A single lysine on a helix of the target meets three residues from two loops of the starting nanobody, offering them both a positive charge and a long hydrocarbon stem. The target is the small subunit of exodeoxyribonuclease 7 from Chloroflexota. All structures here are computed, so every effect on binding is a prediction rather than a measurement.

Target sequence: MTNKNKSSFEAKIEKIEKIIDNLQSSQVGIDDSLILLEEAQNLAIECNKILSDAELKFSELREKFSSNDNLENH

Starting nanobody (VHH): EVQLVESGGGVVQPGGSLRLSCAASGFTFDLHSMAWYRQAAGIERELIASIDTVDTTDYVDSVKGRFTISRDNSENTMYLQMNSLRAEDTGLYYCARVRSFTKEPDYWGQGTLVTVSS

Co-folded model of the target and the binder:
């Protein structure tokens, strides 16, 4: 509904996009540009972790569904 | 030029509340992490609260549950709501721009004085 409640992943992606736009369209000094690039890198690392956790969860759900027709335990 | 200007300090009785503000200019505010530090007499400045670019907050144990850091990116302003104030909260409160991971400051305000006394 509002951006205040968007997921941590979506908030980070939006911030990365704003950083890139800021670096492309404004006159940012070299020191601040390096800080902004570092921030974007840190946000991207956090996003990759969120994706990795989601992939693990999907793997667990897929295993559960594929064993649904027998009494196989994991 | 990066500028950070604190306001809202004053004299308050124990148990009282104050709201500090930090007006920021000279940089893209919403793309930087921010923090509050305080300095009591004879003590080094201590980090008490931080807020990053996606509104994740962190606090030192002595203020958890009593202080709330927040930011309004549309107004380029950071806040510190201080409730249940104690005598040991007396000191100068500084706004700082910080690195998100290390909390290392690169710019400071001049400070606003908070005095908690009966």
């Amino acid at each position: 509904m509002t951006n205040k409640n968007k997921s941590s992943f979506e908030a980070k992606i939006e911030k990365i996009e704003k950083i890139i736009d800021n670096l492309q369209s404004s006159q940012v000094g070299i020191d601040d540009s390096l800080i902004l690039l570092e921030e974007a890198q840190n946000l991207a690392i956090e996003c990759n972790k969120i994706l990795s956790d989601a992939e693990l969860k999907f793997s667990e759900l897929r295993e559960k569904f594929s064993s649904n027709d027998n009494l196989e335990n994991h | 030029e990066v500028q950070l200007v604190e306001s809202g300090g004053g004299v308050v009785q124990p148990g009282g509340s104050l709201r500090l503000s930090c007006a920021a200019s000279g940089f893209t505010f919403d793309l930087h992490s921010m923090a509050w530090y305080r300095q009591a007499a004879g003590i080094e400045r201590e980090l008490i609260a931080s807020i990053d670019t996606v509104d994740t907050t962190d606090y030192v144990d002595s203020v958890k549950g009593r202080f709330t850091i927040s930011r309004d990116n549309s107004e380029n302003t950071m806040y510190l709501q201080m409730n249940s104030l104690r005598a040991e909260d007396t000191g100068l409160y500084y706004c700082a721009r910080v690195r998100s991971f290390t909390k290392e400051p690169d710019y400071w305000g001049q400070g606003t004085l908070v005095t908690v006394s009966s």

Numbering runs sequentially along each chain and follows no antibody scheme. That lysine is the target's Lys15, and it shares the site with hydrophobic residues (Ile19, Ile35, Leu36) and acids (Asp32, Glu38, Glu39). Each mutant is made from, and compared with, the best design so far, which we call the incumbent.

## S100N

The binder's Ser100, in CDR3, hydrogen-bonds to the target's Glu39. After S100N, how well does this nanobody bind?

Prediction: Probably far less well than before.

The mutant has no reliable modelled pose. Asparagine can also donate hydrogen bonds, but its larger amide may not fit where the hydroxyl does. The starting design remains the incumbent.

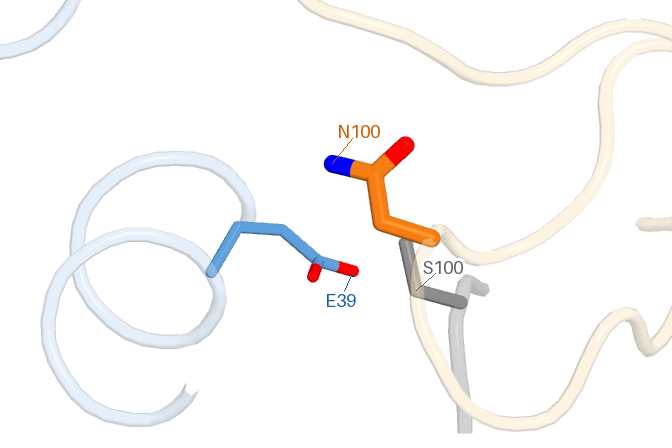
S100N beside the target's Glu39, with the old side chain in gray, the new one in orange and the target in blue. Here and below, any dashes link polar atoms that lie close in one sampled model; the text follows the consensus of the predictions, so the two can differ.

## R97L

Arg97, also in the binder's CDR3, forms a salt bridge with the target's Asp32. What is R97L likely to do to binding?

Prediction: Likely diminish it.

The complex becomes too uncertain to read contacts from. Leucine has no charge to offer Asp32, which is a plausible source of the cost.

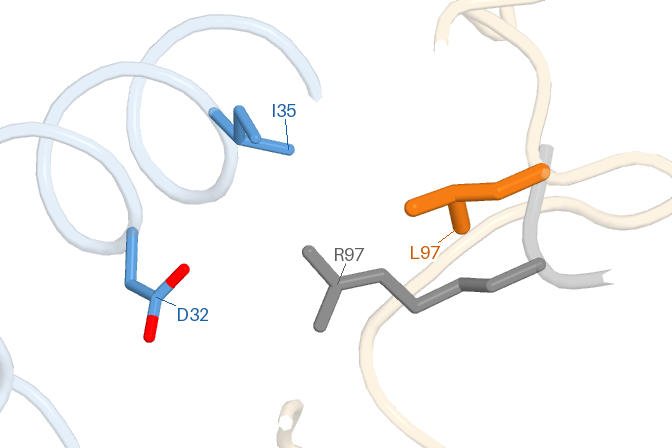
R97L with the target's Asp32 and Ile35.

## T28D

In CDR1, the binder's Thr28 hydrogen-bonds to the target's Asn22. Is T28D bad news for binding?

Prediction: Yes, binding is expected to suffer.

No dependable pose emerges. Aspartate gives up threonine's hydroxyl and branched shape while adding a charge, and any of these changes could be responsible.

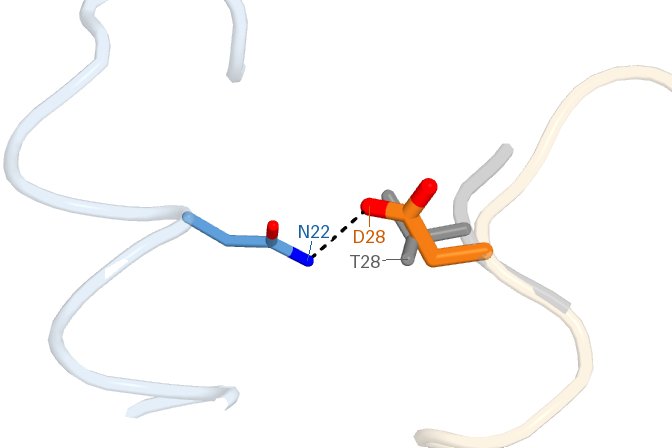
T28D with the target's Asn22.

## R97K

Suppose we introduce R97K, putting lysine in place of the binder arginine that pairs with the target's Asp32. What happens to binding?

Prediction: Binding decreases sharply.

The mutant cannot be placed with confidence, although its charge is unchanged. Since leucine also falls short, the position seems to need arginine's reach or its flat guanidinium group, which can donate several hydrogen bonds.

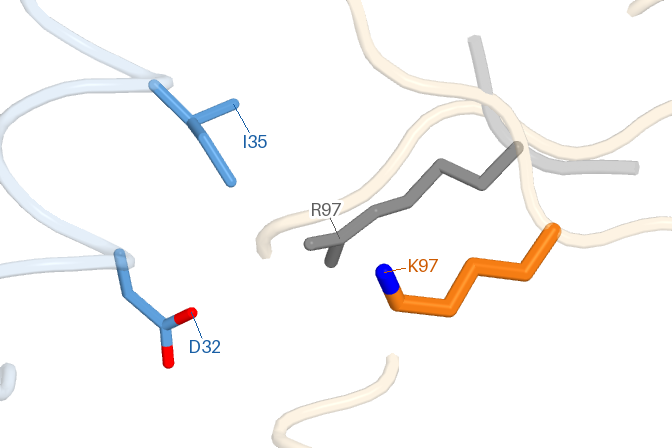
R97K with the target's Asp32 and Ile35.

## F101W

The binder's Phe101, in CDR3, only grazes the target's Asn42. Is this nanobody improved by F101W?

Prediction: It appears so.

Trp101 packs against the target's Asn42, Ile45 and Glu46, and hydrogen-bonds to Glu46. The larger indole probably spans more of the helix, and its NH supplies a donor that phenylalanine lacks. F101W is carried forward in the new incumbent.

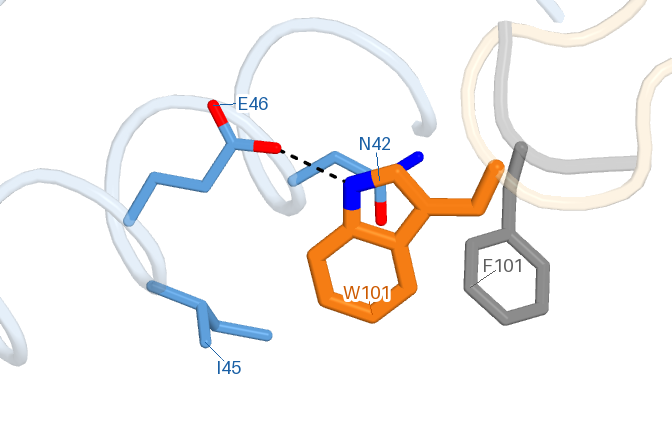
F101W with the target's Asn42, Ile45 and Glu46.

## T53Q

In CDR2, the binder's Thr53 rests against the target's Lys15 and hydrogen-bonds to Glu39. Is the T53Q mutant a stronger or weaker binder than the incumbent?

Prediction: Stronger.

Gln53 keeps both interactions. Elsewhere in the binder, Ser100 gains a backbone hydrogen bond to Glu39, while Leu31 loses its packing against Lys15. The longer side chain may reach Glu39 in a way that lets neighbouring loops settle better. T53Q joins F101W in the incumbent.

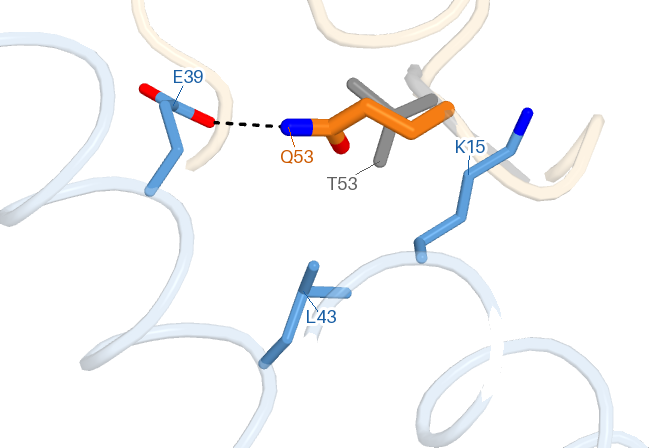
T53Q with the target's Lys15, Glu39 and Leu43.

## H32E

The binder's His32, in CDR1, lies against the target's Leu36. After H32E, how well does the nanobody bind?

Prediction: Probably much less well than before.

There is no trustworthy pose to inspect. Glutamate would bring a negative charge to a hydrophobic patch flanked by the target's own acids, so repulsion and the cost of shedding water are reasonable suspects.

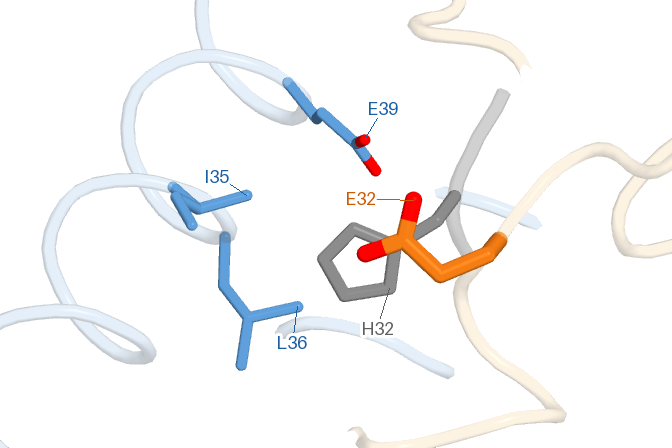
H32E with the target's Ile35, Leu36 and Glu39.

## D30S

In the incumbent, Asp30 of CDR1 forms salt bridges with the target's Lys15 and Lys18, plus a backbone hydrogen bond to Lys15. What is D30S likely to do to binding?

Prediction: Likely diminish it greatly.

The binder's placement becomes uncertain. Serine could in principle keep the backbone bond, but its neutral hydroxyl is presumably a poor substitute for a carboxylate between two lysines.

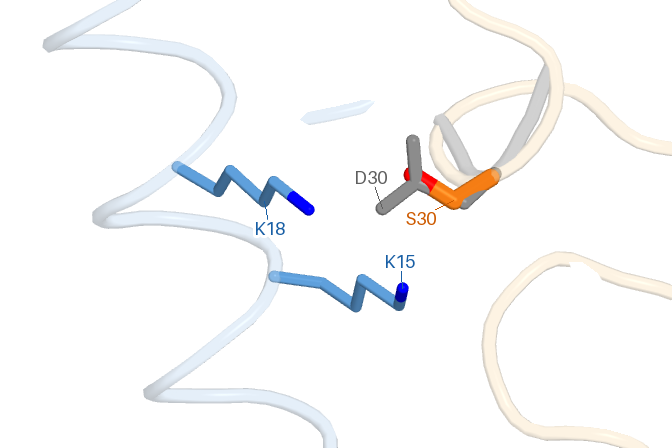
D30S, laid onto the earlier design's pose, with the target's Lys15 and Lys18.

## R99L

Arg99, in the binder's CDR3, packs against the target's Ile35 and forms a salt bridge with Glu38. Does R99L spell trouble for binding?

Prediction: Yes, binding suffers badly.

Leu99 only brushes Ile35 and Glu39, and the bridge to Glu38 is gone. The binder's Arg97 loses its own bridge to Asp32, while Trp101 trades its Ile45 packing and Glu46 hydrogen bond for contact with Glu38 and Glu39. One replacement seems to unseat much of CDR3.

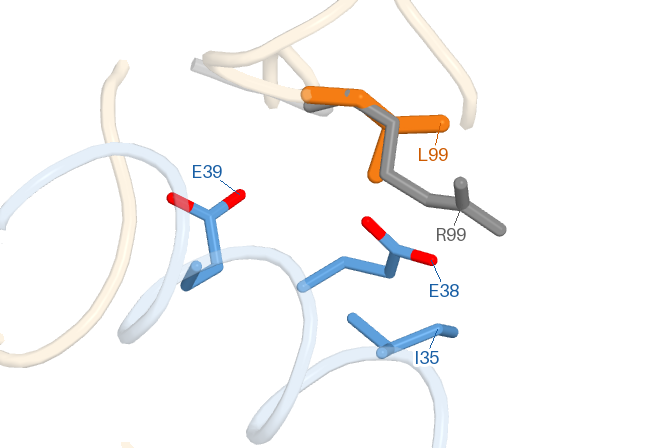
R99L with the target's Ile35, Glu38 and Glu39.

## Q53I

The binder's Gln53 touches the target's Lys15 and hydrogen-bonds to Glu39. If we introduce Q53I, what happens to binding?

Prediction: Binding falls steeply.

Ile53 packs against the target's Leu43 instead. The binder's His32 gains contact with Ile35, but Trp101 loses its Ile45 packing and Glu46 hydrogen bond. Threonine and glutamine both bond to Glu39, and new hydrophobic contact apparently cannot make up for that link.

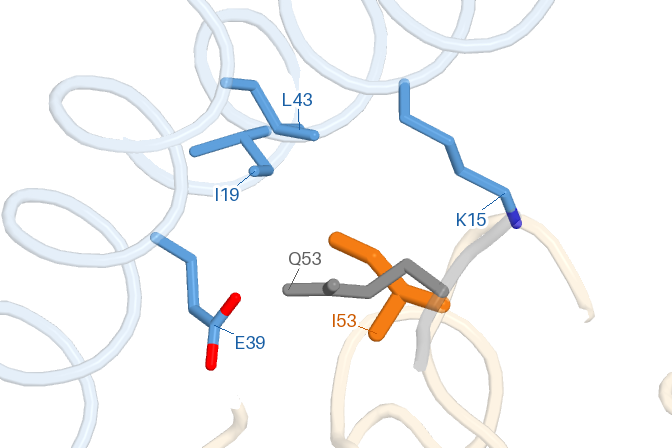
Q53I with the target's Lys15, Ile19, Glu39 and Leu43.

## D30W

Return to the binder's Asp30, paired with the target's Lys15 and Lys18. Is the nanobody improved by D30W?

Prediction: It appears not; binding worsens greatly.

No convincing complex is modelled. Tryptophan removes the charge and adds considerable bulk. With small serine also faring badly, the missing carboxylate is the simplest shared explanation.

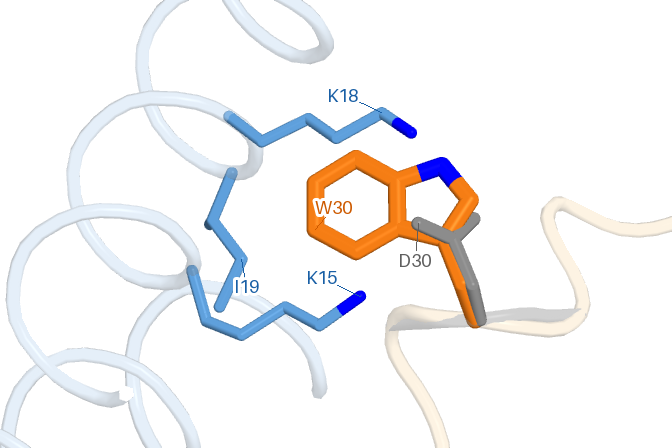
D30W, laid onto the earlier design's pose, with the target's Lys15, Lys18 and Ile19.

## T28N

The binder's Thr28 now makes only glancing contact with the target's Asn22 and Leu36. Is the T28N mutant a stronger or weaker binder than the incumbent?

Prediction: Much weaker.

Asn28 does hydrogen-bond to Asn22, so the contacts do not explain the loss. Aspartate loses here too, and perhaps threonine's branched shape helps to organise CDR1.

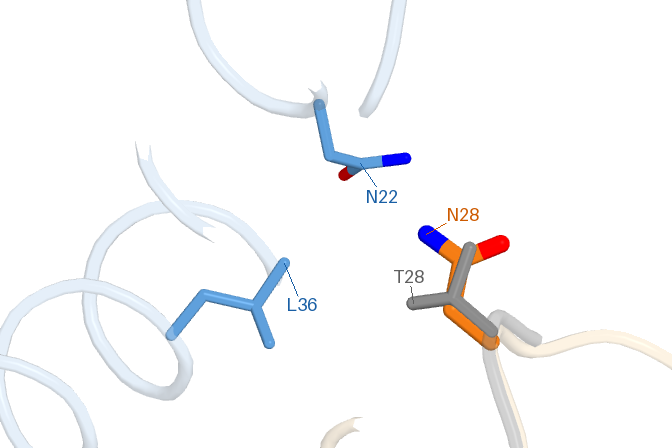
T28N with the target's Asn22 and Leu36.

## S100G

The incumbent's Ser100 holds the target's Glu39 through both side-chain and backbone hydrogen bonds. After S100G, how well does the nanobody bind?

Prediction: Probably far less well.

The pose is left unresolved. Glycine removes the hydroxyl and may loosen the loop. Taken with asparagine, it suggests that this position needs a donor of just serine's compact size.

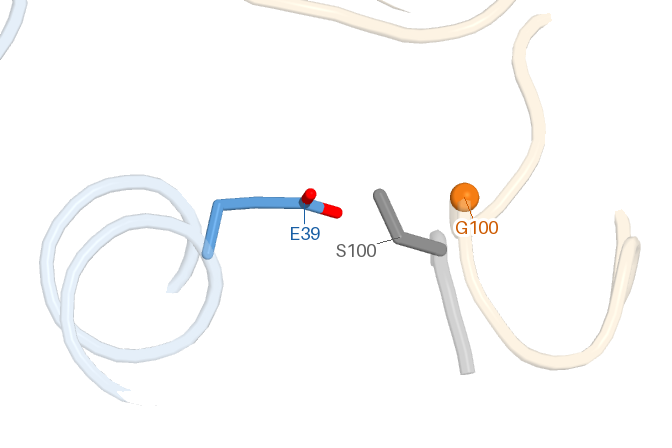
S100G with the target's Glu39.

## D106L

Asp106, in the binder's CDR3, scarcely reaches the target's Ile35. What is D106L likely to do to binding?

Prediction: Likely little or nothing.

Leu106 packs against Ile35, but the binder's Arg99 stops doing so. One contact seems simply to displace another, and the incumbent keeps Asp106.

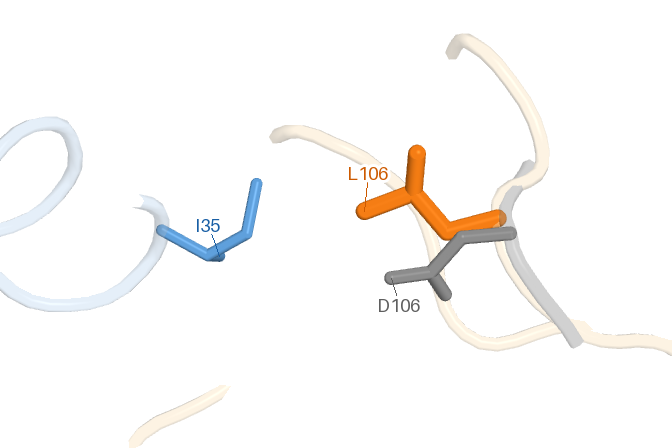
D106L with the target's Ile35.

## R99M

Consider again the binder's Arg99, which lies on the target's Ile35 and pairs with Glu38. Is R99M bad news for binding?

Prediction: Yes, binding is expected to suffer severely.

Met99 preserves the Ile35 packing but cannot form the salt bridge, and the binder's Trp101 loses its hydrogen bond to Glu46. As with leucine, a hydrophobic chain without the positive charge appears insufficient.

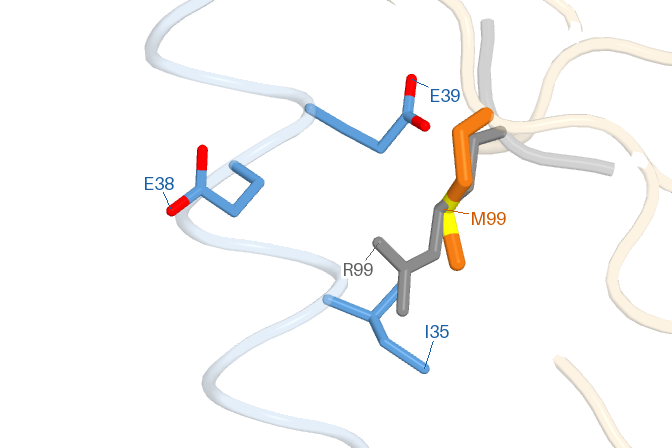
R99M with the target's Ile35, Glu38 and Glu39.

## H32F

Suppose we introduce H32F, changing the CDR1 ring that rests on the target's Leu36. What happens to binding?

Prediction: Binding increases.

The binder's Phe32 packs against the target's Asp32, Ile35 and Leu36, and its Trp101 picks up packing against Glu46. A nonpolar ring probably covers this hydrophobic patch better than histidine does, which also fits the poor result with glutamate. H32F is carried forward with T53Q and F101W.

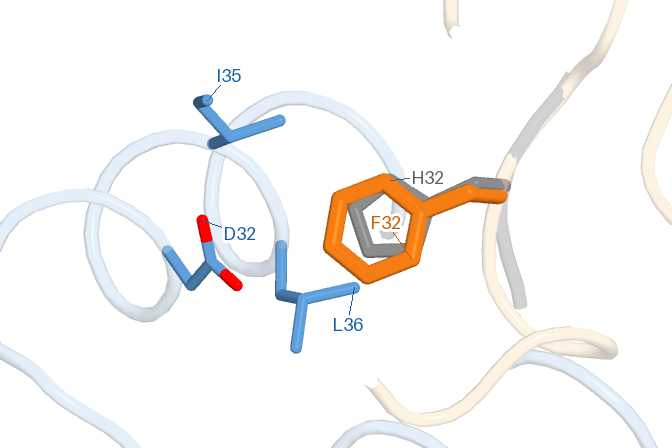
H32F with the target's Asp32, Ile35 and Leu36.

## Q53H

The binder's Gln53 still lies against the target's Lys15 and hydrogen-bonds to Glu39. Is this nanobody improved by Q53H?

Prediction: It appears not; binding becomes far weaker.

His53 keeps the Lys15 packing but misses the bond to Glu39. The binder also loses Asp30's salt bridge to Lys15, Val54's packing on Lys12 and Trp101's packing on Ile45. A rigid ring probably cannot place its donor where glutamine does, and the interface shifts around it.

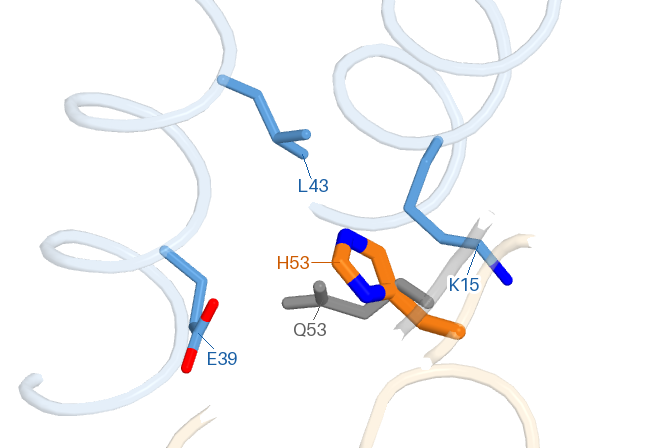
Q53H with the target's Lys15, Glu39 and Leu43.

## L31Y

In the incumbent, Leu31 of CDR1 nestles among the target's Lys15, Lys18, Ile19, Asn22 and Leu36. Is the L31Y mutant a stronger or weaker binder?

Prediction: Far weaker.

The mutant finds no well-defined pose. Tyrosine's long, rigid ring and polar tip may be too much for a hollow that leucine already fills.

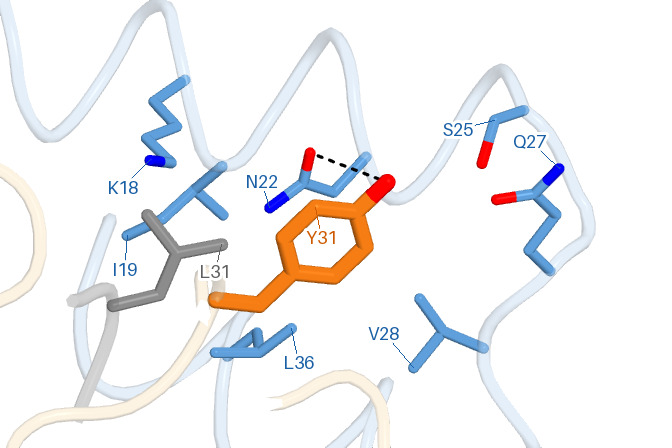
L31Y with the target's Lys18, Ile19, Asn22, Ser25, Gln27, Val28 and Leu36.

## L31G

The same binder leucine touches the target's Ile19 and Leu36, along with Lys15, Lys18 and Asn22. After L31G, how well does the nanobody bind?

Prediction: Probably much less well than before.

The modelled arrangement is again unreliable. Glycine would leave the hollow empty and make CDR1 more flexible. Losses with both a larger and a smaller residue suggest a close match to leucine's size.

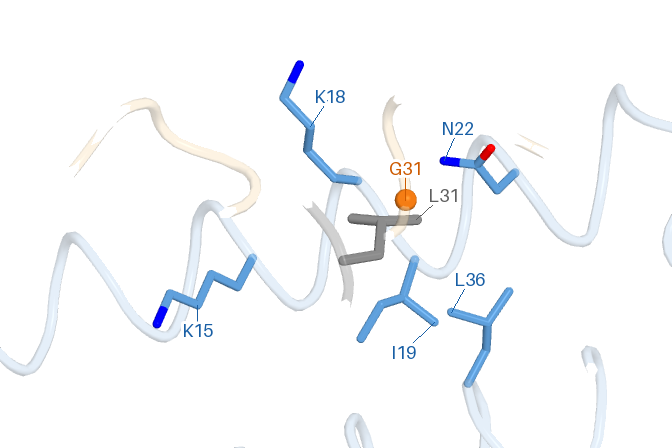
L31G with the target's Lys15, Lys18, Ile19, Asn22 and Leu36.

## What the target wants

The best design carries H32F, T53Q and F101W. It is predicted to bind far better than the start, and its interface is modelled with confidence.

Final sequence: EVQLVESGGGVVQPGGSLRLSCAASGFTFDLFSMAWYRQAAGIERELIASIDQVDTTDYVDSVKGRFTISRDNSENTMYLQMNSLRAEDTGLYYCARVRSWTKEPDYWGQGTLVTVSS

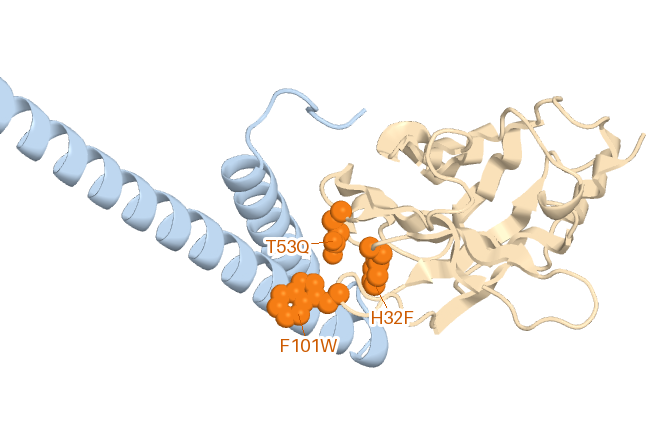
The whole final complex, with the target in pale blue, the binder in pale orange and the side chains that differ from the start as orange spheres.

The predictions favor hydrophobic side chains of well-matched size at the centre. The binder's Leu31 fits beside the target's Ile19 and Leu36, and its Phe32 covers Ile35 and Leu36. Further along, the binder's Trp101 extends the interface to Asn42, Ile45 and Glu46 with a broad ring that also donates a hydrogen bond.

Around that centre they favor complementary charges: binder Asp30 for the target's Lys15 and Lys18, binder Arg97 for its Asp32, and binder Arg99 for its Glu38. The target's Glu39 is best served by two well-placed donors, the binder's Gln53 and Ser100. Near the target's Asn22, Thr28 is preferred to either alternative tried. The binder's Val54 packs against Ala11 and Lys12, though no mutant tests it.

The predictions argue against removing those charges, putting an acid at binder position 32, making position 31 much larger or smaller, or giving up hydrogen bonds to Glu39. Even the conservative-looking R97K and S100N carry large predicted costs, and an added contact that only displaces another, as with D106L, brings no expected gain.